The surface this nanobody covered was a patch of strands, neighboring loops and a few helix residues on a DeoR/GlpR family DNA-binding transcription regulator from Aeromonas caviae. It offered a mix of acidic side chains, threonines, hydrophobic residues and exposed backbone.

Target sequence, possibly a single domain of the protein: MPASSAMGDFGAREQIASSTKVRLGKAAAGLVQPGQIVFLDGGTTNVQLAQQLPHSLSATIVTHSPSIAVALAHHPHIEVELIGGRLFKHSLVAVGTMSAAAISQVRADLCFMGATGLHPQLGITTGDREEAAIKRLMAEQSGEVIMLAGCEKLGAVSPYRIMGLADLGTLITERDIGGEQRGWLDEAGVTLMEV

Starting nanobody: QVQLVESGGGSVQAGGSLRLSCAASGKISRFYAVGWFRQAPGKEREGVAALRVGIRITYYADSVKGRFTVSLDNAKNTVYLQMNSLKPEDTALYYCAAARRRKSDYLDREDYPYWGQGTQVTVSA

Every structure and binding effect described here was computed, and none was measured. Numbering runs sequentially along each chain, without an antibody scheme.

At the start, the binder's CDR1 lay by target Arg107, Gly143 and Glu144. CDR2 spanned the target from Leu31 and Gln36 to Glu144 and Thr191, while CDR3 reached the backbone around Ala166 and Gly189. Each candidate was made from the best design so far, the incumbent, and compared with it.

The first candidate carried R52K in CDR2. The binder's Arg52 formed a salt bridge with target Glu144 and hydrogen-bonded to Thr170, Thr191 and the backbone of Gly169. The swap was predicted to impair binding and was dropped. Lysine kept all those interactions and also packed on Glu144, while binder Ile55 gained contact with Thr170, so the contacts did not explain the loss.

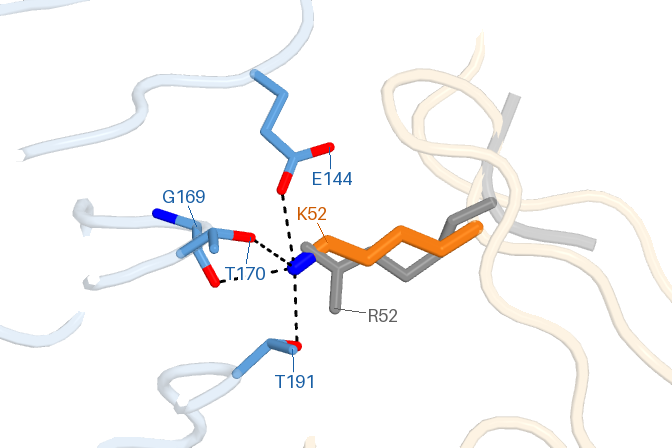
R52K beside target Glu144, Gly169, Thr170 and Thr191, with the old side chain gray, the new one orange and target residues blue. Throughout, dashed lines are the polar contacts of just the one model drawn; a bond that most other predictions lack is treated as absent in the text.

Next came R30S, R56G and R101K together. On the binder, Arg30 sat near the like-charged target Arg107, Arg56 rested against target Gln33, and Arg101 had no lasting contact. Predicted binding was impaired, and the starting design stayed. Ser30 and Lys101 made no steady contact, and Gly56 only grazed Gln33, although the backbone of binder Val53 and Gly54 now hydrogen-bonded to it. Binder Arg102 also stopped packing on target Ala166. Lost packing may have outweighed the gains, but no swap could be singled out.

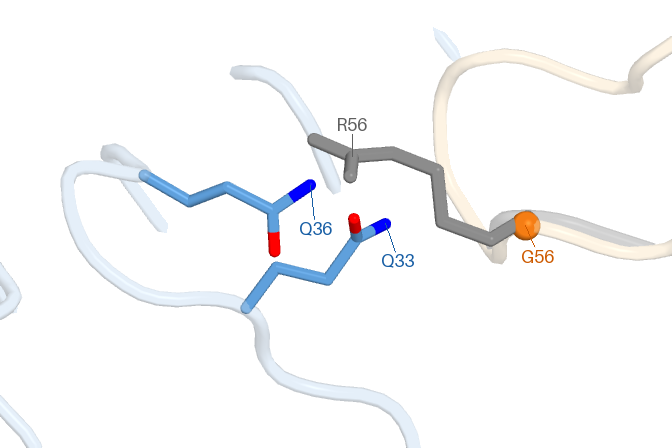
R56G with target Gln33 and Gln36.

R102K changed a CDR3 arginine that hydrogen-bonded to the target backbone at Ala166, Leu168, Ala188 and Gly189 and packed on Ala166 and Gly189. It was predicted to improve binding, making this the incumbent. Lysine kept those hydrogen bonds and traded packing on Ala166 for Leu168. Its compact ammonium group plausibly fitted among the backbone carbonyl oxygens better than arginine's broad, flat guanidinium.

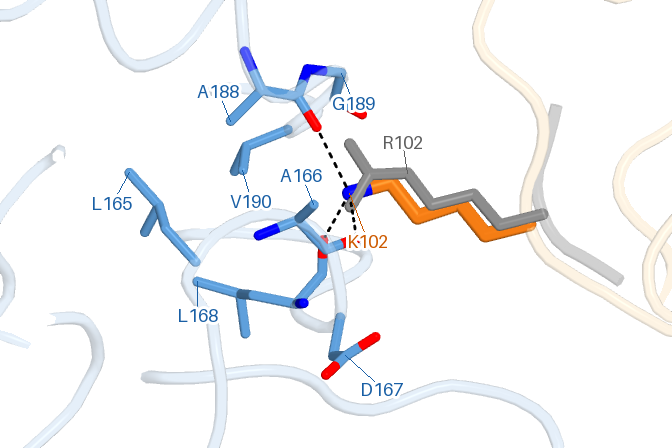
R102K among target Ala166, Leu168, Ala188, Gly189 and their neighbors.

K102M then replaced that lysine, and its bonds to the target backbone, with a side chain of similar length. The swap was predicted to impair binding severely and was discarded. No reliable bound arrangement emerged. Methionine has neither a charge nor a side-chain hydrogen-bond donor, which suggested that the site needed the charged tip and that length alone was insufficient.

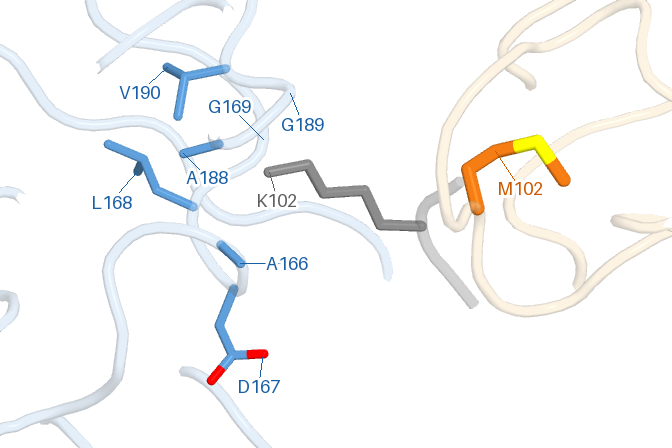
K102M laid onto the earlier design's pose, near target Ala166, Leu168, Ala188 and Gly189.

In CDR1, S29H altered a serine that only brushed target Asp109. This candidate was predicted to impair binding, so Ser29 remained. Histidine made the same marginal contact, leaving no evident cause at the interface.

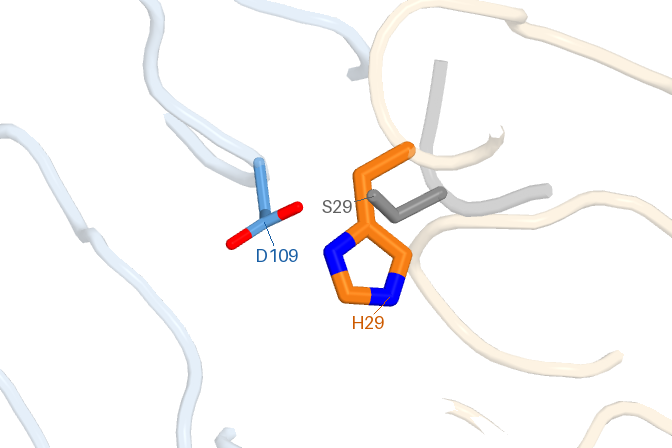
S29H near target Asp109.

Another candidate paired Y32R with G54A. The binder's Tyr32 lay against target Glu144, and Gly54 made a backbone hydrogen bond with target Gln36. Together the swaps were predicted to impair binding, and neither was kept. Arg32 added a salt bridge to Glu144, and Ala54 packed on that glutamate while retaining the Gln36 bond, but binder Ile55 lost contact with target Leu31. A second cation may have offered little to a glutamate already paired with binder Arg52.

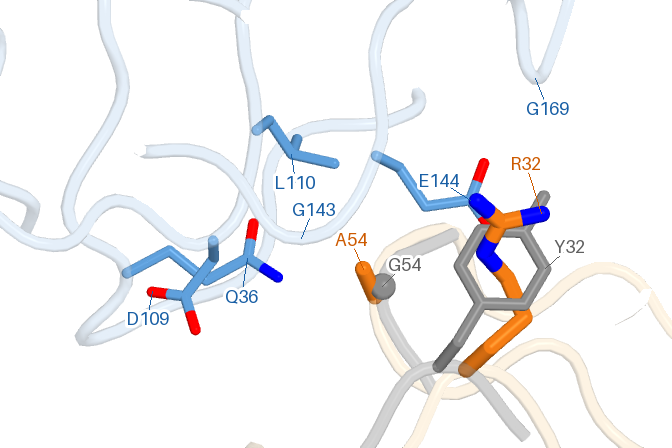
G54A and Y32R around target Gln36, Asp109, Gly143 and Glu144.

R52H returned to the binder arginine that linked target Glu144, Gly169, Thr170 and Thr191. The prediction was a large impairment of binding, and Arg52 stayed. The complex could no longer be modelled with confidence. Histidine is shorter and mostly uncharged at neutral pH, so it probably could neither span those partners nor replace the salt bridge.

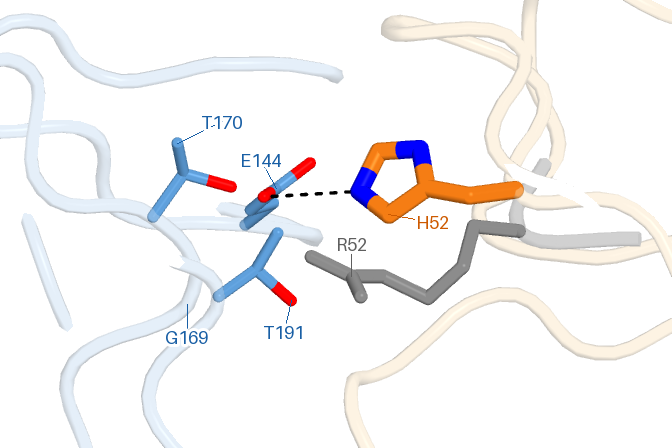
R52H with target Glu144, Gly169, Thr170 and Thr191.

S29D, Y32E and K102R were tried as a set. Binder Ser29 skimmed target Asp109, Tyr32 packed on target Glu144, and Lys102 held the target backbone. Binding was predicted to be greatly impaired, leaving the incumbent in place. There was no trustworthy pose to inspect. Arg102 had supported one before, so suspicion fell on the two new carboxylates, each placed near a target acid.

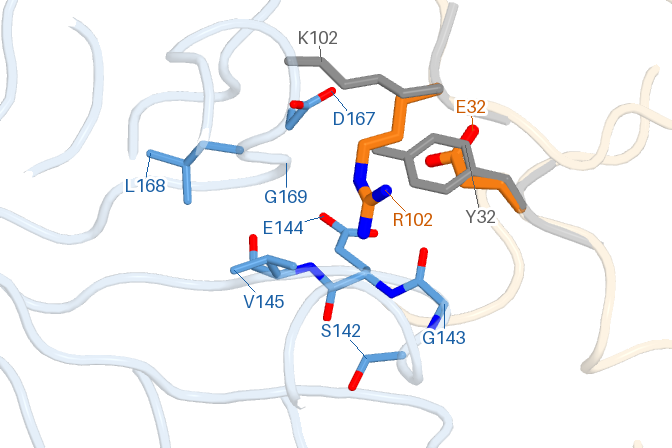
K102R and Y32E laid onto the earlier design's pose, near target Gly143, Glu144, Leu168 and Gly169.

The next candidate combined R30D, G54N and K102R. Binder Arg30 now packed against target Arg107 despite their shared charge, Gly54 bonded to target Gln36, and Lys102 occupied its backbone site. The trio was predicted to impair binding and was set aside. Asp30 formed no lasting contact with Arg107 or anything else. Asn54 kept the Gln36 bond and packed on target Asp109 and Glu144, binder Tyr32 gained a hydrogen bond to Glu144, and Arg102 resumed its original contacts. Undoing the earlier lysine swap probably accounted for some of the loss.

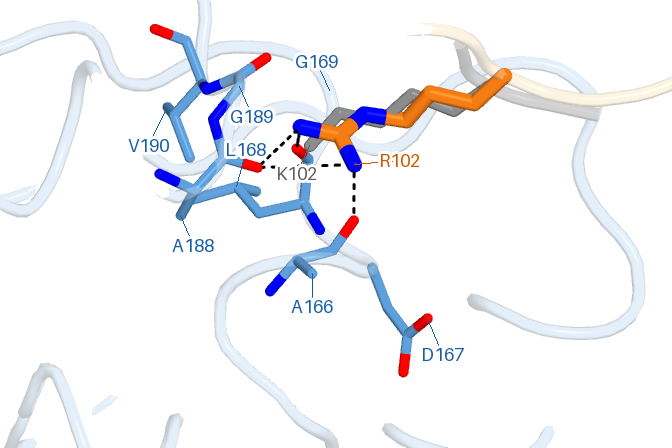
K102R beside target Ala166, Leu168, Ala188 and Gly189.

I55S replaced a CDR2 isoleucine nestled against target Leu31, Glu144 and Ile146. Predicted binding was essentially unchanged, and the incumbent kept Ile55. Serine gave up the packing but hydrogen-bonded to Glu144, with both a backbone and a side-chain interaction. Binder Arg30 also lost its close approach to target Arg107. The polar gains apparently balanced the lost hydrophobic contact.

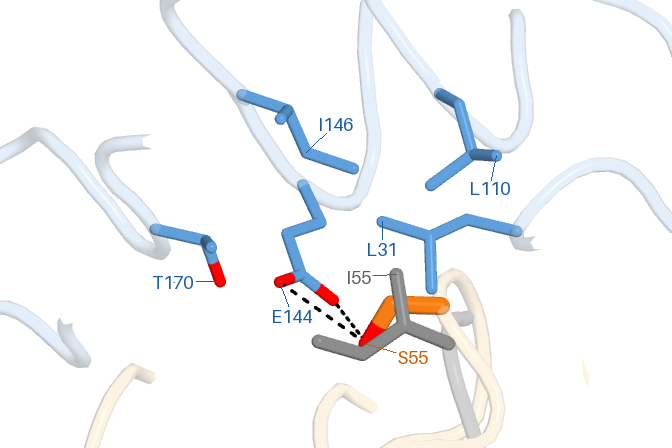
I55S among target Leu31, Leu110, Glu144, Ile146 and Thr170.

Y32F, R52S and Y59L followed. Binder Tyr32 leaned on target Glu144, Arg52 made its salt bridge and hydrogen bonds, and Tyr59 just reached target Thr191. These swaps were predicted to impair binding sharply and were rejected. The binder found no dependable placement. Given the histidine result, losing the long cation at position 52 was the likeliest cause, though the other swaps could have contributed.

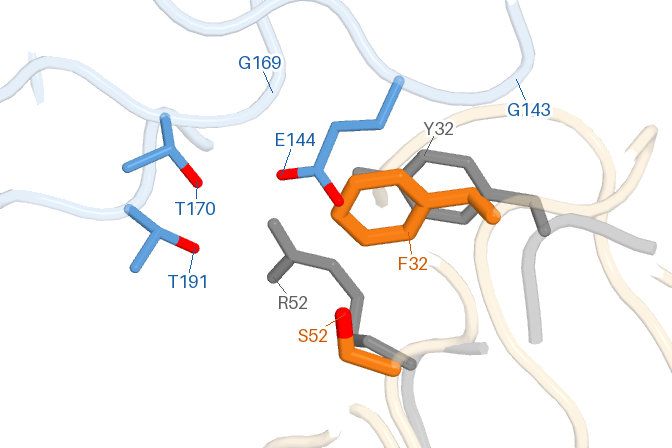
R52S and Y32F with target Gly143, Glu144, Gly169, Thr170 and Thr191.

Y32S, G54D and I57L changed the binder's tyrosine against target Glu144, its glycine bonded to target Gln36, and an isoleucine at the edge of target Thr191. A heavy impairment of binding was predicted, so nothing carried forward. The pose was too uncertain to read. Asparagine at 54 had touched both Asp109 and Glu144, so aspartate there may have been repelled, while Ser32 removed an aromatic packing surface.

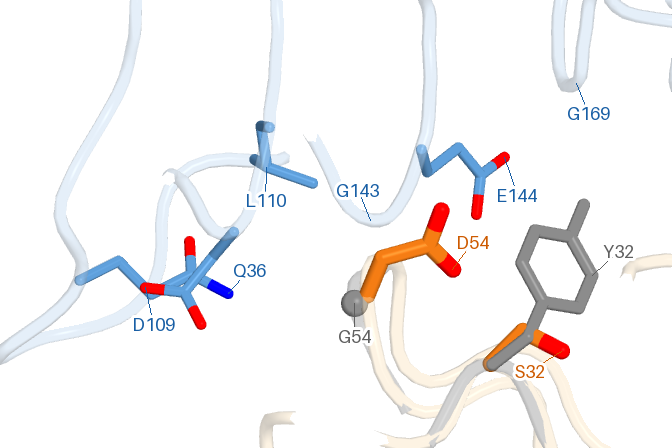
G54D and Y32S laid onto the earlier design's pose, near target Gln36, Asp109, Gly143 and Glu144.

R52S appeared again, now with I55V. Binder Arg52 was paired with target Glu144, and Ile55 packed on target Leu31, Glu144 and Ile146. The pair was predicted to impair binding greatly, and the incumbent held. Again no convincing complex formed. Since position 55 had tolerated the more drastic change to serine, the missing arginine was the probable reason.

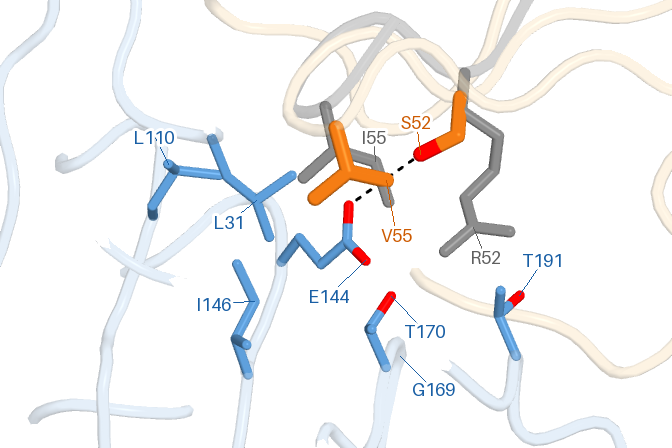
I55V and R52S near target Leu31, Glu144, Ile146, Thr170 and Thr191.

R52K, G54L and I55S together reworked CDR2, where Arg52 held target Glu144 and the threonines, Gly54 bonded to target Gln36, and Ile55 covered target Leu31, Glu144 and Ile146. This candidate was predicted to improve binding and became the incumbent. Lys52 preserved the polar network, Leu54 kept the Gln36 bond while packing on target Asp109 and Gly143, and Ser55 hydrogen-bonded to Glu144. Binder Ile57 now packed on target Leu31, Thr170 and Thr191, and binder Arg30 no longer approached target Arg107.

Individually, R52K had been unfavorable and I55S neutral, while G54L was never tried alone. The gain therefore belonged to the combination, perhaps because the smaller Ser55 let Ile57 settle onto the hydrophobic patch as Leu54 covered new surface.

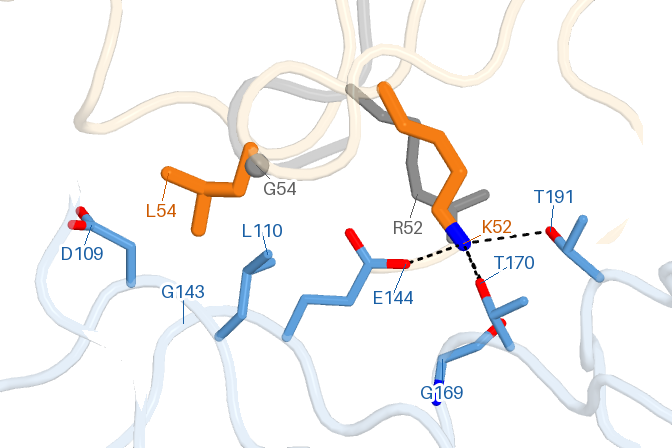
R52K and G54L with target Asp109, Gly143, Glu144, Thr170 and Thr191.

Y32F, L54Y and S55R were then applied. Binder Tyr32 touched target Glu144, Leu54 lay on target Asp109 and Gly143 and bonded to Gln36, and Ser55 bonded to Glu144. The swaps were predicted to impair binding substantially and were not retained. No credible pose remained. Two bulkier side chains may have crowded CDR2 off the surface, though the loss of the Tyr32 hydroxyl could also have mattered.

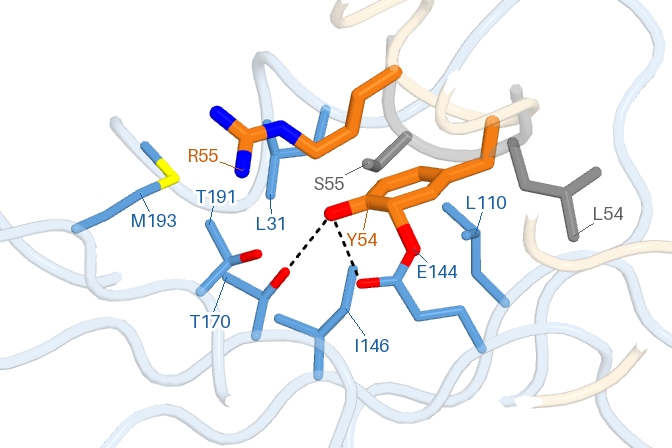
L54Y and S55R near target Leu31, Leu110, Glu144, Ile146 and Thr170.

S29T and K103I involved the binder's periphery, where Ser29 had no persistent contact and Lys103 scarcely met target Gly189. They were predicted to improve binding, and both joined the incumbent. Thr29 still made no steady contact, and Ile103 remained marginal. The only gain was binder Ser55 packing on target Leu31, so the contacts explained little. An indirect effect on loop shape was possible.

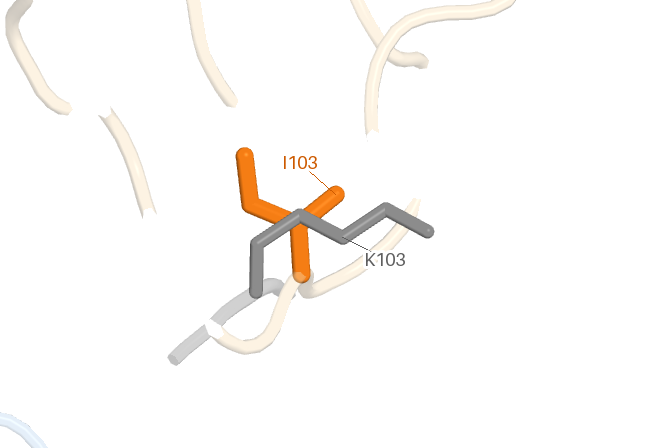
K103I, with no target residue close enough to be drawn.

K52L replaced the binder lysine that packed and paired with target Glu144 and hydrogen-bonded to Gly169, Thr170 and Thr191. Predicted binding was severely impaired, and Lys52 stayed. The model could not place the binder confidently. Leucine supplies neither charge nor side-chain hydrogen bonds, so this fitted the pattern seen with histidine and serine.

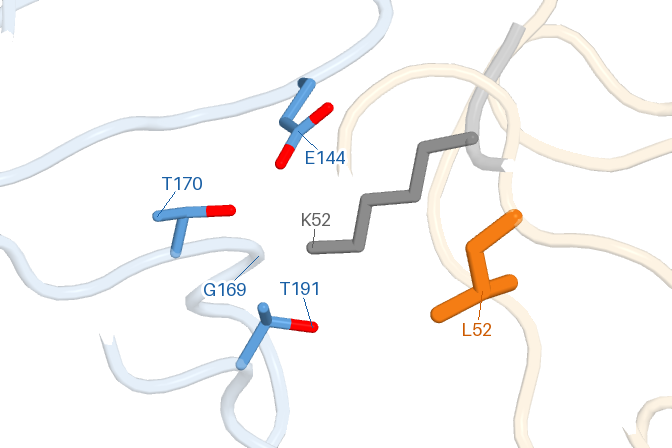
K52L beside target Glu144, Gly169, Thr170 and Thr191.

The best design overall carried S29T, R52K, G54L, I55S, R102K and K103I. It was predicted to bind far better than the starting nanobody, with a confidently modelled interface.

Final nanobody: QVQLVESGGGSVQAGGSLRLSCAASGKITRFYAVGWFRQAPGKEREGVAALKVLSRITYYADSVKGRFTVSLDNAKNTVYLQMNSLKPEDTALYYCAAARRKISDYLDREDYPYWGQGTQVTVSA

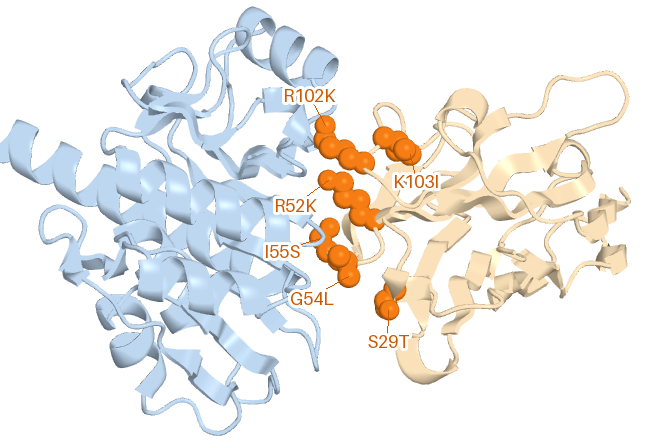
The whole final complex, with the target pale blue, the binder pale orange and side chains that differ from the start as orange spheres.

For this target, the predictions favored two long, positively charged binder side chains as anchors. Position 52 needed lysine or arginine to pair with target Glu144 and bond to Gly169, Thr170 and Thr191, with the better choice apparently depending on its neighbors. Position 102 did best with lysine, which in the final model bonded to the target backbone at Ala166, Ala188 and Gly189.

Around these anchors, the favored CDR2 combined Leu54, over target Asp109 and Gly143 with its backbone bonded to Gln36, and a small polar Ser55 bonded to Glu144. Binder Arg56 packed on target Gln33, hydrophobic Ile57 covered target Leu31, Thr170, Thr191 and Met193, and Tyr59 packed on and hydrogen-bonded to Thr191. Binder Tyr32 was best left against Glu144, although it was only ever changed alongside other positions.

The predictions argued most clearly against uncharged residues at either anchor. On the weaker evidence of combined swaps, they also disfavored acidic side chains near target Asp109 and Glu144, and enlarging binder positions 54 and 55 together to tyrosine and arginine.